# Tuning an antibody Fv against UPF0235 protein DIU54_10785

The target was the bacterial UPF0235 protein DIU54_10785: MADGIRPVDGGVRIDVRVTPRASRTAVEGVREGRLLVRVTAPPVDRAANDAVVEALADFFDTPRRHVRIVAGEKGRSKTIEITGLSADAAAARIARG

The starting Fv, numbered sequentially along each chain, was: VH: EVQLVQSGPELKKPGASVKVSCKASGYTFEVAITNWVRQAPGQGLEWMGWILPSNGRTTYADDFKGRFVFSLDTSVSTAYLQISSLKAEDTAVYYCERDPYFDNWGQGTLVTVSS VL: DIQVTQSPSSLSASVGDRVTITCITSTDIRRRVNWYQQKPGKVPKLLISGASTLRPGVPSRFSGSGSGTDFTLTISSLQPEDVATYYCLQDKSDVDTFGQGTKVEIK

Predicted starting complex, target first:
Amino acid sequence: MADGIRPVDGGVRIDVRVTPRASRTAVEGVREGRLLVRVTAPPVDRAANDAVVEALADFFDTPRRHVRIVAGEKGRSKTIEITGLSADAAAARIARG
Amino acid sequence: EVQLVQSGPELKKPGASVKVSCKASGYTFEVAITNWVRQAPGQGLEWMGWILPSNGRTTYADDFKGRFVFSLDTSVSTAYLQISSLKAEDTAVYYCERDPYFDNWGQGTLVTVSS
Amino acid sequence: DIQVTQSPSSLSASVGDRVTITCITSTDIRRRVNWYQQKPGKVPKLLISGASTLRPGVPSRFSGSGSGTDFTLTISSLQPEDVATYYCLQDKSDVDTFGQGTKVEIK
Repeated sequence: MADGIRPVDGGVRIDVRVTPRASRTAVEGVREGRLLVRVTAPPVDRAANDAVVEALADFFDTPRRHVRIVAGEKGRSKTIEITGLSADAAAARIARG
Repeated sequence: EVQLVQSGPELKKPGASVKVSCKASGYTFEVAITNWVRQAPGQGLEWMGWILPSNGRTTYADDFKGRFVFSLDTSVSTAYLQISSLKAEDTAVYYCERDPYFDNWGQGTLVTVSS
Repeated sequence: DIQVTQSPSSLSASVGDRVTITCITSTDIRRRVNWYQQKPGKVPKLLISGASTLRPGVPSRFSGSGSGTDFTLTISSLQPEDVATYYCLQDKSDVDTFGQGTKVEIK
């Protein structure tokens, strides 16, 4: 079951839910079809978005430029596209915690 | 079936401009980063920067901020490198490259700058 | 920009020798190192991605290792067709960085 994780040409799309102003940065599990991402950055568009991109690049061990927000740039519910990462690899990484 | 075909060699005088083209085929141009890489004669590879066709976002390495401009025309799946105010030290082969993980390189474009 | 220091700048070895090439980065880049081979007059070819993943069609005598700041490309038994310049590339940040290259020759 690939809740919130789906293949695209050359990569994967992942639906996320962002918690800004958290005490620490963390990529948590999937709940209700969204990968939970906590960032310490304030909820100012660029700051939180940059922190989310960095957190996901670190979590999935991918080049930073491969991680892009493709929808929901101004909201806490976002769609992330990661080039060069398969949906299966993303799901496996998430399952390891 | 992925191909990156670059424009032919250029001979220019100092102070001129050049525009190198890189026509892509065999993949969805809009979703893949195009990198630009320089190699002066007898020298190593230098990463210059990249452009993302879907939104036009660019990033340049410090040494290439200024006279070097990346652009694109998505209607013909083509990326461009423009170099203005050419100097002799700009003499090099310029490569376009699809995102490193896919390992697709253009054949290179020799730009020679001499009086 | 993240600095990448590659060593040696050149080496000469005999067929069958084990060859090692190293890259050291100015900051922790996890496993975000790629290794390229460029034969004279040819475009670069990706050998190894993500520090240690051997690309399809690349001979098994090539291997990569390392994480953090120290990375190694190894050719377990050098062959005549391995004469080339080898480059590491860090791709962790939005700004990539090549090492200066290692020219490998047969003596």

Every structure and binding outcome here came from computer models of the complex, and none was measured.

## The light-chain loops around target P63

The first mutant, light-chain R32->G, was predicted to be strongly deleterious. This CDR-L1 arginine had lain along the target's D61–T62–P63 loop and hydrogen-bonded to the D61 backbone. With glycine, the model found no reliable binding arrangement, probably because the long side chain had supplied both surface contact and a polar anchor.

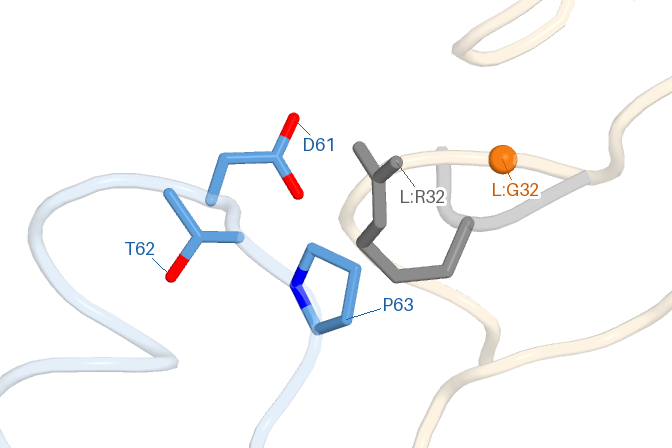
Light-chain R32->G, overlaid on the earlier pose, with the old side chain gray, the new residue orange and target D61, T62 and P63 blue. These views use one predicted model apiece and draw its polar contacts as dashes; the discussion ignores those that don't recur across predictions.

With light-chain D91->L, computed binding went down sharply. The CDR-L3 aspartate had rested against target P63. Leucine might seem a natural partner for a proline ring, but the complex became uncertain, suggesting that the site could not accept its bulk or the loss of polarity.

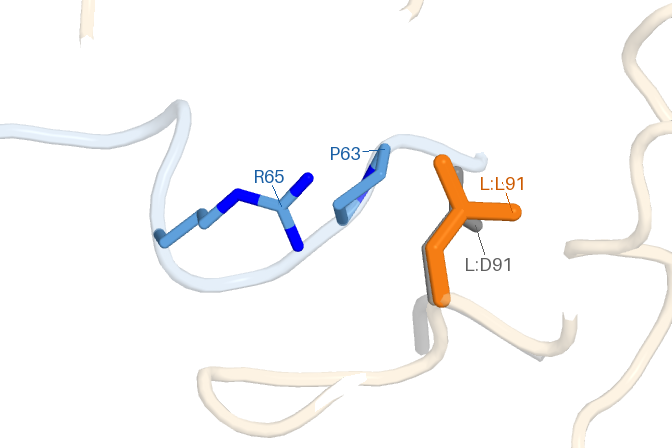
Light-chain D91->L beside target P63 and R65.

Light-chain D91->G was also far less likely to bind, by the model. Glycine left no side chain to meet target P63, and no dependable pose emerged. Since larger and smaller replacements both fared badly, aspartate's particular shape or charge probably mattered, perhaps in organizing the loop.

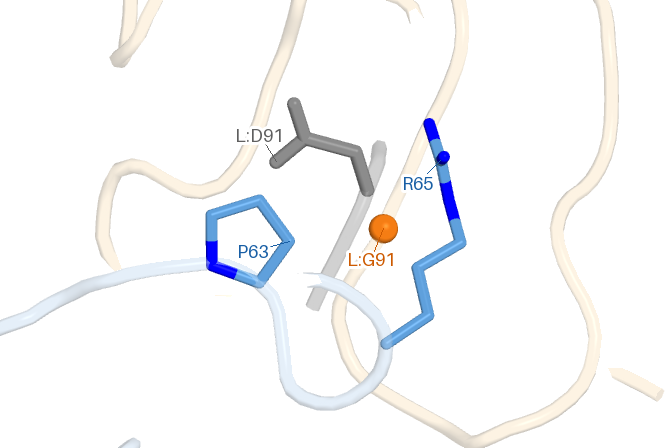
Light-chain D91->G with target P63 and R65.

## CDR-H3 and target H66

For heavy-chain D99->S, the predicted effect was negative. Aspartate had both hydrogen-bonded to target H66 and pressed against it, whereas serine kept only the hydrogen bond. New contacts from heavy-chain T28 and V31 to target D9 did not compensate, so the missing reach or negative charge likely counted for more.

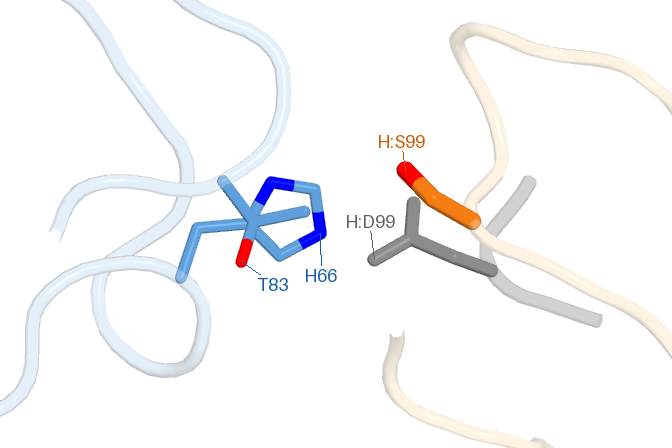
Heavy-chain D99->S near target H66 and T83.

Heavy-chain Y101->F / light-chain D94->A was predicted to be neutral, leaving the starting design as the incumbent. The heavy-chain ring moved from target P63 and H66 to G84. The light-chain alanine gave up a hydrogen bond to the target R65 backbone and only grazed R64. Meanwhile, the backbone hydrogen bond with target R64 passed from light-chain K92 to D91, and K92 gained a salt bridge to target D58. Gains and losses may have cancelled.

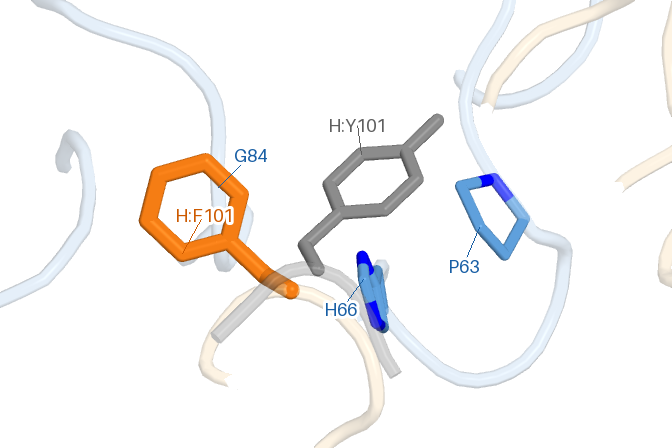
Heavy-chain Y101->F among target P63, H66 and G84.

## The CDR1 loops of both chains

Light-chain R31->D was predicted to bind much more weakly. The arginine had made only marginal contact with target D61, yet the mutant could not be placed reliably. Lost packing hardly explains that. More plausibly, the new carboxylate was repelled by the target's nearby acids.

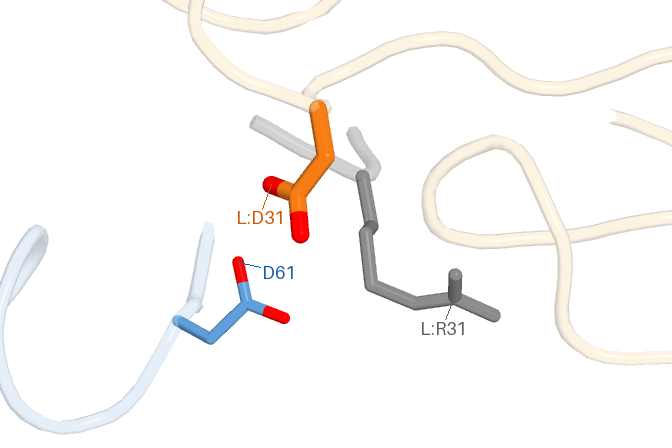
Light-chain R31->D next to target D61.

The pair heavy-chain Y101->W / light-chain R30->I had a large negative predicted effect. The tyrosine had leaned on target P63 and H66. The arginine had formed salt bridges with target D58 and D61 and hydrogen-bonded to the backbone of A57 and T62, none of which an isoleucine side chain can do. The binding mode became doubtful, though either swap could have been responsible.

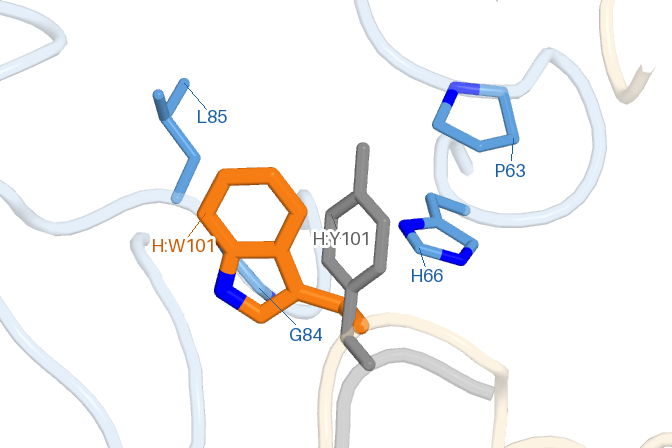
Heavy-chain Y101->W with target P63, H66, G84 and L85.

On its own, light-chain R30->G sent computed binding far down. It removed the side chain that had linked the target's helical D58 to the loop at D61, and the model no longer settled on a pose. This isolated the position's importance, probably as a charged anchor, although glycine may also have loosened CDR-L1.

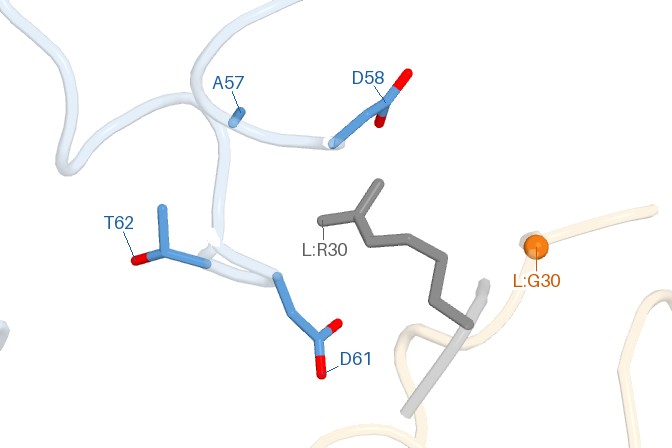
Light-chain R30->G facing target A57, D58, D61 and T62.

Heavy-chain V31->P left computed binding about level and was not kept. Valine had brushed target R68, and proline made similarly faint contacts with target D9, R68, E81 and T83. A salt bridge appeared between heavy-chain D99 and target R65 without a net benefit. This CDR-H1 position seemed peripheral enough to tolerate a rigid residue.

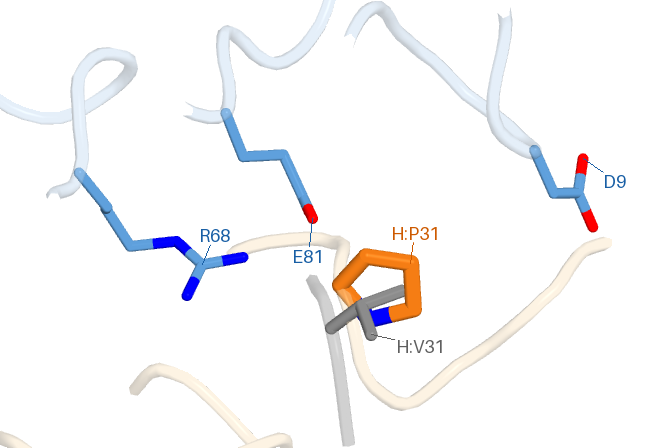
Heavy-chain V31->P near target D9, R68 and E81.

Light-chain R30->E / S93->T was much less likely to bind, by the model, and gave no trustworthy complex. Glutamate put a negative charge where arginine had paired with target D58 and D61, while the serine had only skirted target R64 and R65. Charge repulsion is the likelier cause, but the threonine was never tested separately.

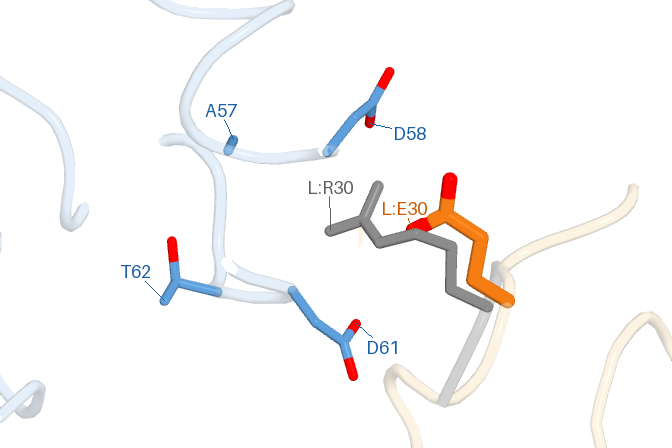
Light-chain R30->E, overlaid on the earlier pose, with target A57, D58, D61 and T62.

Heavy-chain I33->W was predicted to be beneficial and became the incumbent. Isoleucine had contacted target R65 alone, whereas tryptophan spread across R65 and H66 on the target's helix and R68 and T83 on its strands. Heavy-chain F102 also reached target G10, while heavy-chain Y101 left target P63 and H66. The broad indole probably helped by covering more surface, and aromatic faces generally suit arginine and histidine.

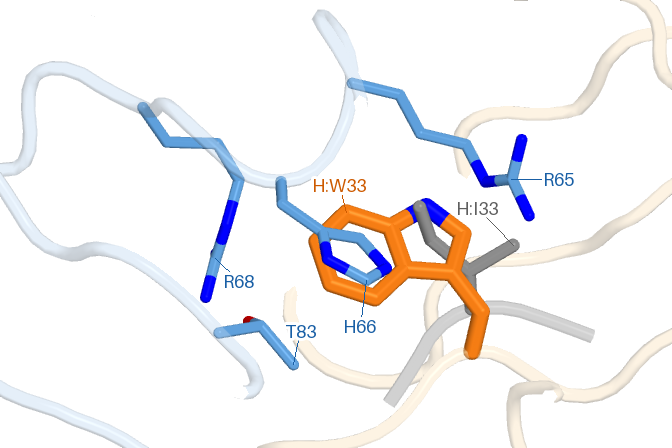
Heavy-chain I33->W against target R65, H66, R68 and T83.

## The CDR3 loops around target R64 and R65

Added to that incumbent, heavy-chain P100->Q / light-chain K92->D was predicted to be highly deleterious. The proline had lightly touched target R65, and the lysine had shared a backbone hydrogen bond with target R64. The mutant had no well-defined pose. Aspartate could in principle keep a backbone bond, so the charge reversal or a more flexible CDR-H3 seems a better explanation.

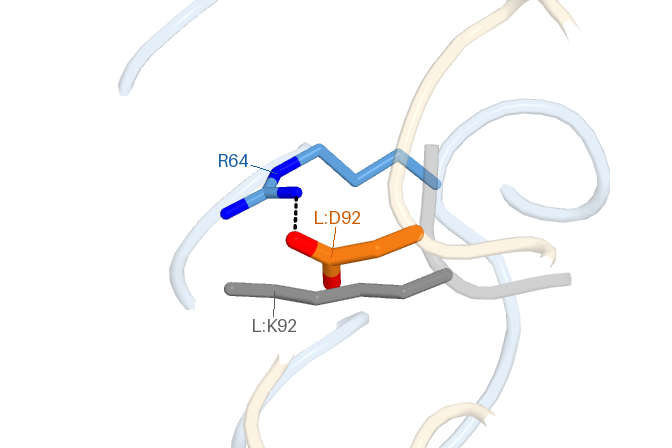
Light-chain K92->D beside target R64.

Light-chain R31->Y / D96->Q lowered computed binding steeply. The swaps removed a positive charge near target D61 and the acid that had formed a salt bridge with target R65, leaving the docking uncertain. Poorer charge matching was a likely cause, though the two effects could not be separated.

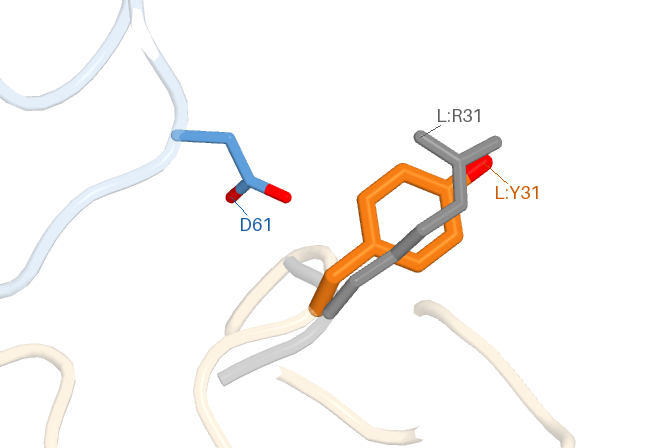
Light-chain R31->Y near target D61.

Heavy-chain D99->E / light-chain S93->Y was predicted to bind more tightly, and both swaps were carried forward with heavy-chain W33. Glutamate retained the hydrogen bond and packing with target H66 and added a salt bridge to R65, plausibly helped by its extra methylene. Where serine had hardly met target R65, the tyrosine lay against target R64 and hydrogen-bonded to R65 through its own backbone.

Elsewhere, heavy-chain P100 settled onto target T83 and G84, and light-chain R32 gained a salt bridge to target D61 as light-chain R30 lost its own. Both swaps added contacts, so neither can take sole credit.

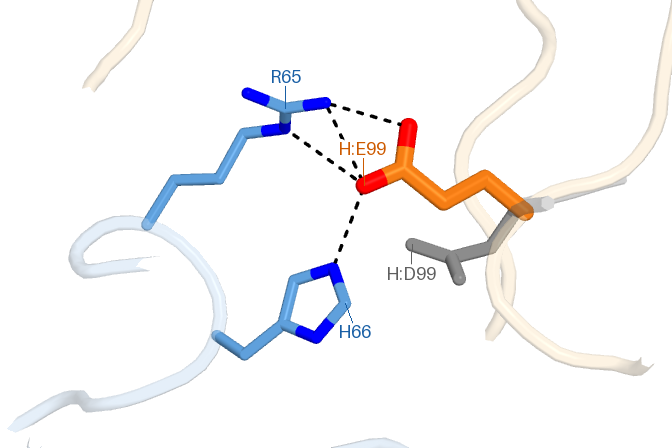
Heavy-chain D99->E with target R65 and H66.

## The heavy-chain rim and the target's acidic helix

For heavy-chain S54->W, the predicted effect was strongly negative. The CDR-H2 serine had scarcely reached target R68, and tryptophan made fuller contact with it. However, heavy-chain E99 lost its packing with target H66, light-chain R30 its packing with target D58, and light-chain R32 its salt bridge to target D61. Bulk at this edge may have tilted the Fv away from more valuable interactions.

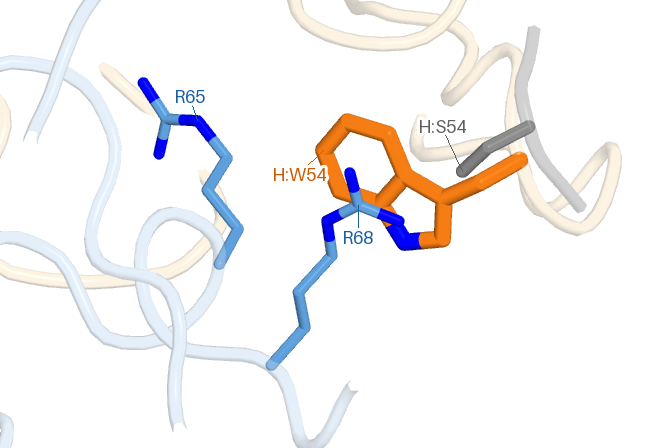
Heavy-chain S54->W, with the old binder overlaid on the new pose, beside target R65 and R68.

With heavy-chain F29->S / light-chain K92->R, computed binding fell far below the incumbent's. The phenylalanine had made no consistent target contact, while serine touched target D9 and hydrogen-bonded to its backbone. Arginine kept lysine's links to target E54 and the R64 backbone but lost the D58 salt bridge. Heavy-chain V31 gained contacts as heavy-chain T28 and P100 lost theirs. Removing a phenylalanine that commonly supports CDR-H1 may have reshaped the loop, but either swap could have done the damage.

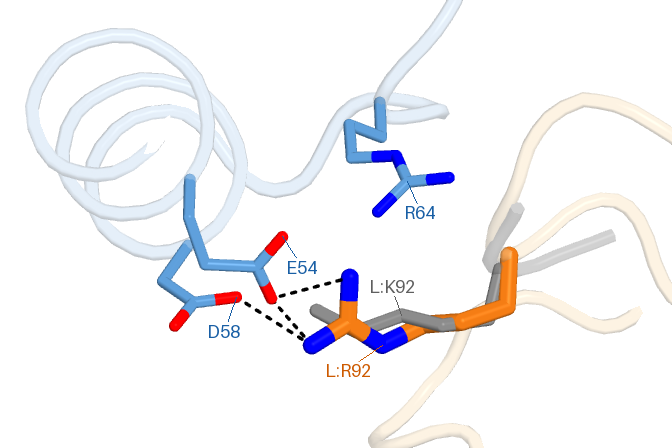
Light-chain K92->R with target E54, D58 and R64.

Light-chain R30->W / D96->V was predicted to bind far more weakly. Tryptophan covered target E54, A57, D58 and R64 but gave up arginine's salt bridge and hydrogen bond to D58. Valine merely brushed target R65, where aspartate had formed an ion pair. Salt bridges from light-chain R31 to target D61 and light-chain K92 to target D58 also vanished. Added nonpolar surface apparently could not replace matched charges.

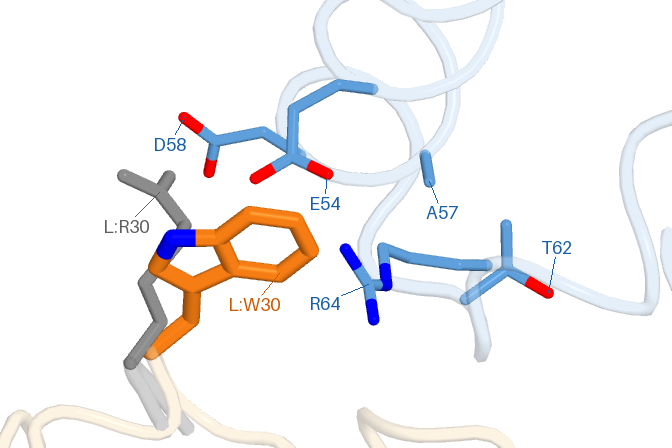
Light-chain R30->W against target E54, A57, D58, T62 and R64.

## The interface as a whole

The best design combined heavy-chain I33->W / D99->E with light-chain S93->Y and was predicted to bind much more tightly than the start, with a confidently modelled interface.

Its sequence was: VH: EVQLVQSGPELKKPGASVKVSCKASGYTFEVAWTNWVRQAPGQGLEWMGWILPSNGRTTYADDFKGRFVFSLDTSVSTAYLQISSLKAEDTAVYYCEREPYFDNWGQGTLVTVSS VL: DIQVTQSPSSLSASVGDRVTITCITSTDIRRRVNWYQQKPGKVPKLLISGASTLRPGVPSRFSGSGSGTDFTLTISSLQPEDVATYYCLQDKYDVDTFGQGTKVEIK

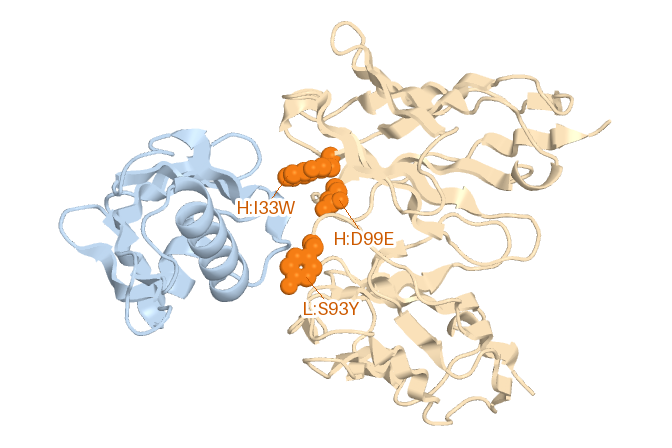
The final complex, with the target pale blue, the binder pale orange and the side chains that differ from the start as orange spheres.

The predictions favored basic side chains opposite the target's acidic E54, D58 and D61, supplied by light-chain R30, R31, R32 and K92. Single swaps supported each of those arginines, as well as light-chain D91 against target P63. The evidence for light-chain K92 came only from paired swaps.

Around target R64, R65 and H66, they favored acids flanked by aromatic rings. Heavy-chain E99 and light-chain D96 paired with target R65, heavy-chain W33 and W50 lay against it, and light-chain Y93 covered target R64. Heavy-chain W33 and E99 also engaged target H66, with heavy-chain T28 and P100 extending the interface to target D9, T83 and G84.

The models argued against removing or reversing the CDR-L1 charges, trading salt bridges for hydrophobic contact, shortening heavy-chain residue 99 to serine, or placing tryptophan at heavy-chain position 54. They favored extra bulk where it broadened contact around target R64 to H66 and left the surrounding charge network largely intact.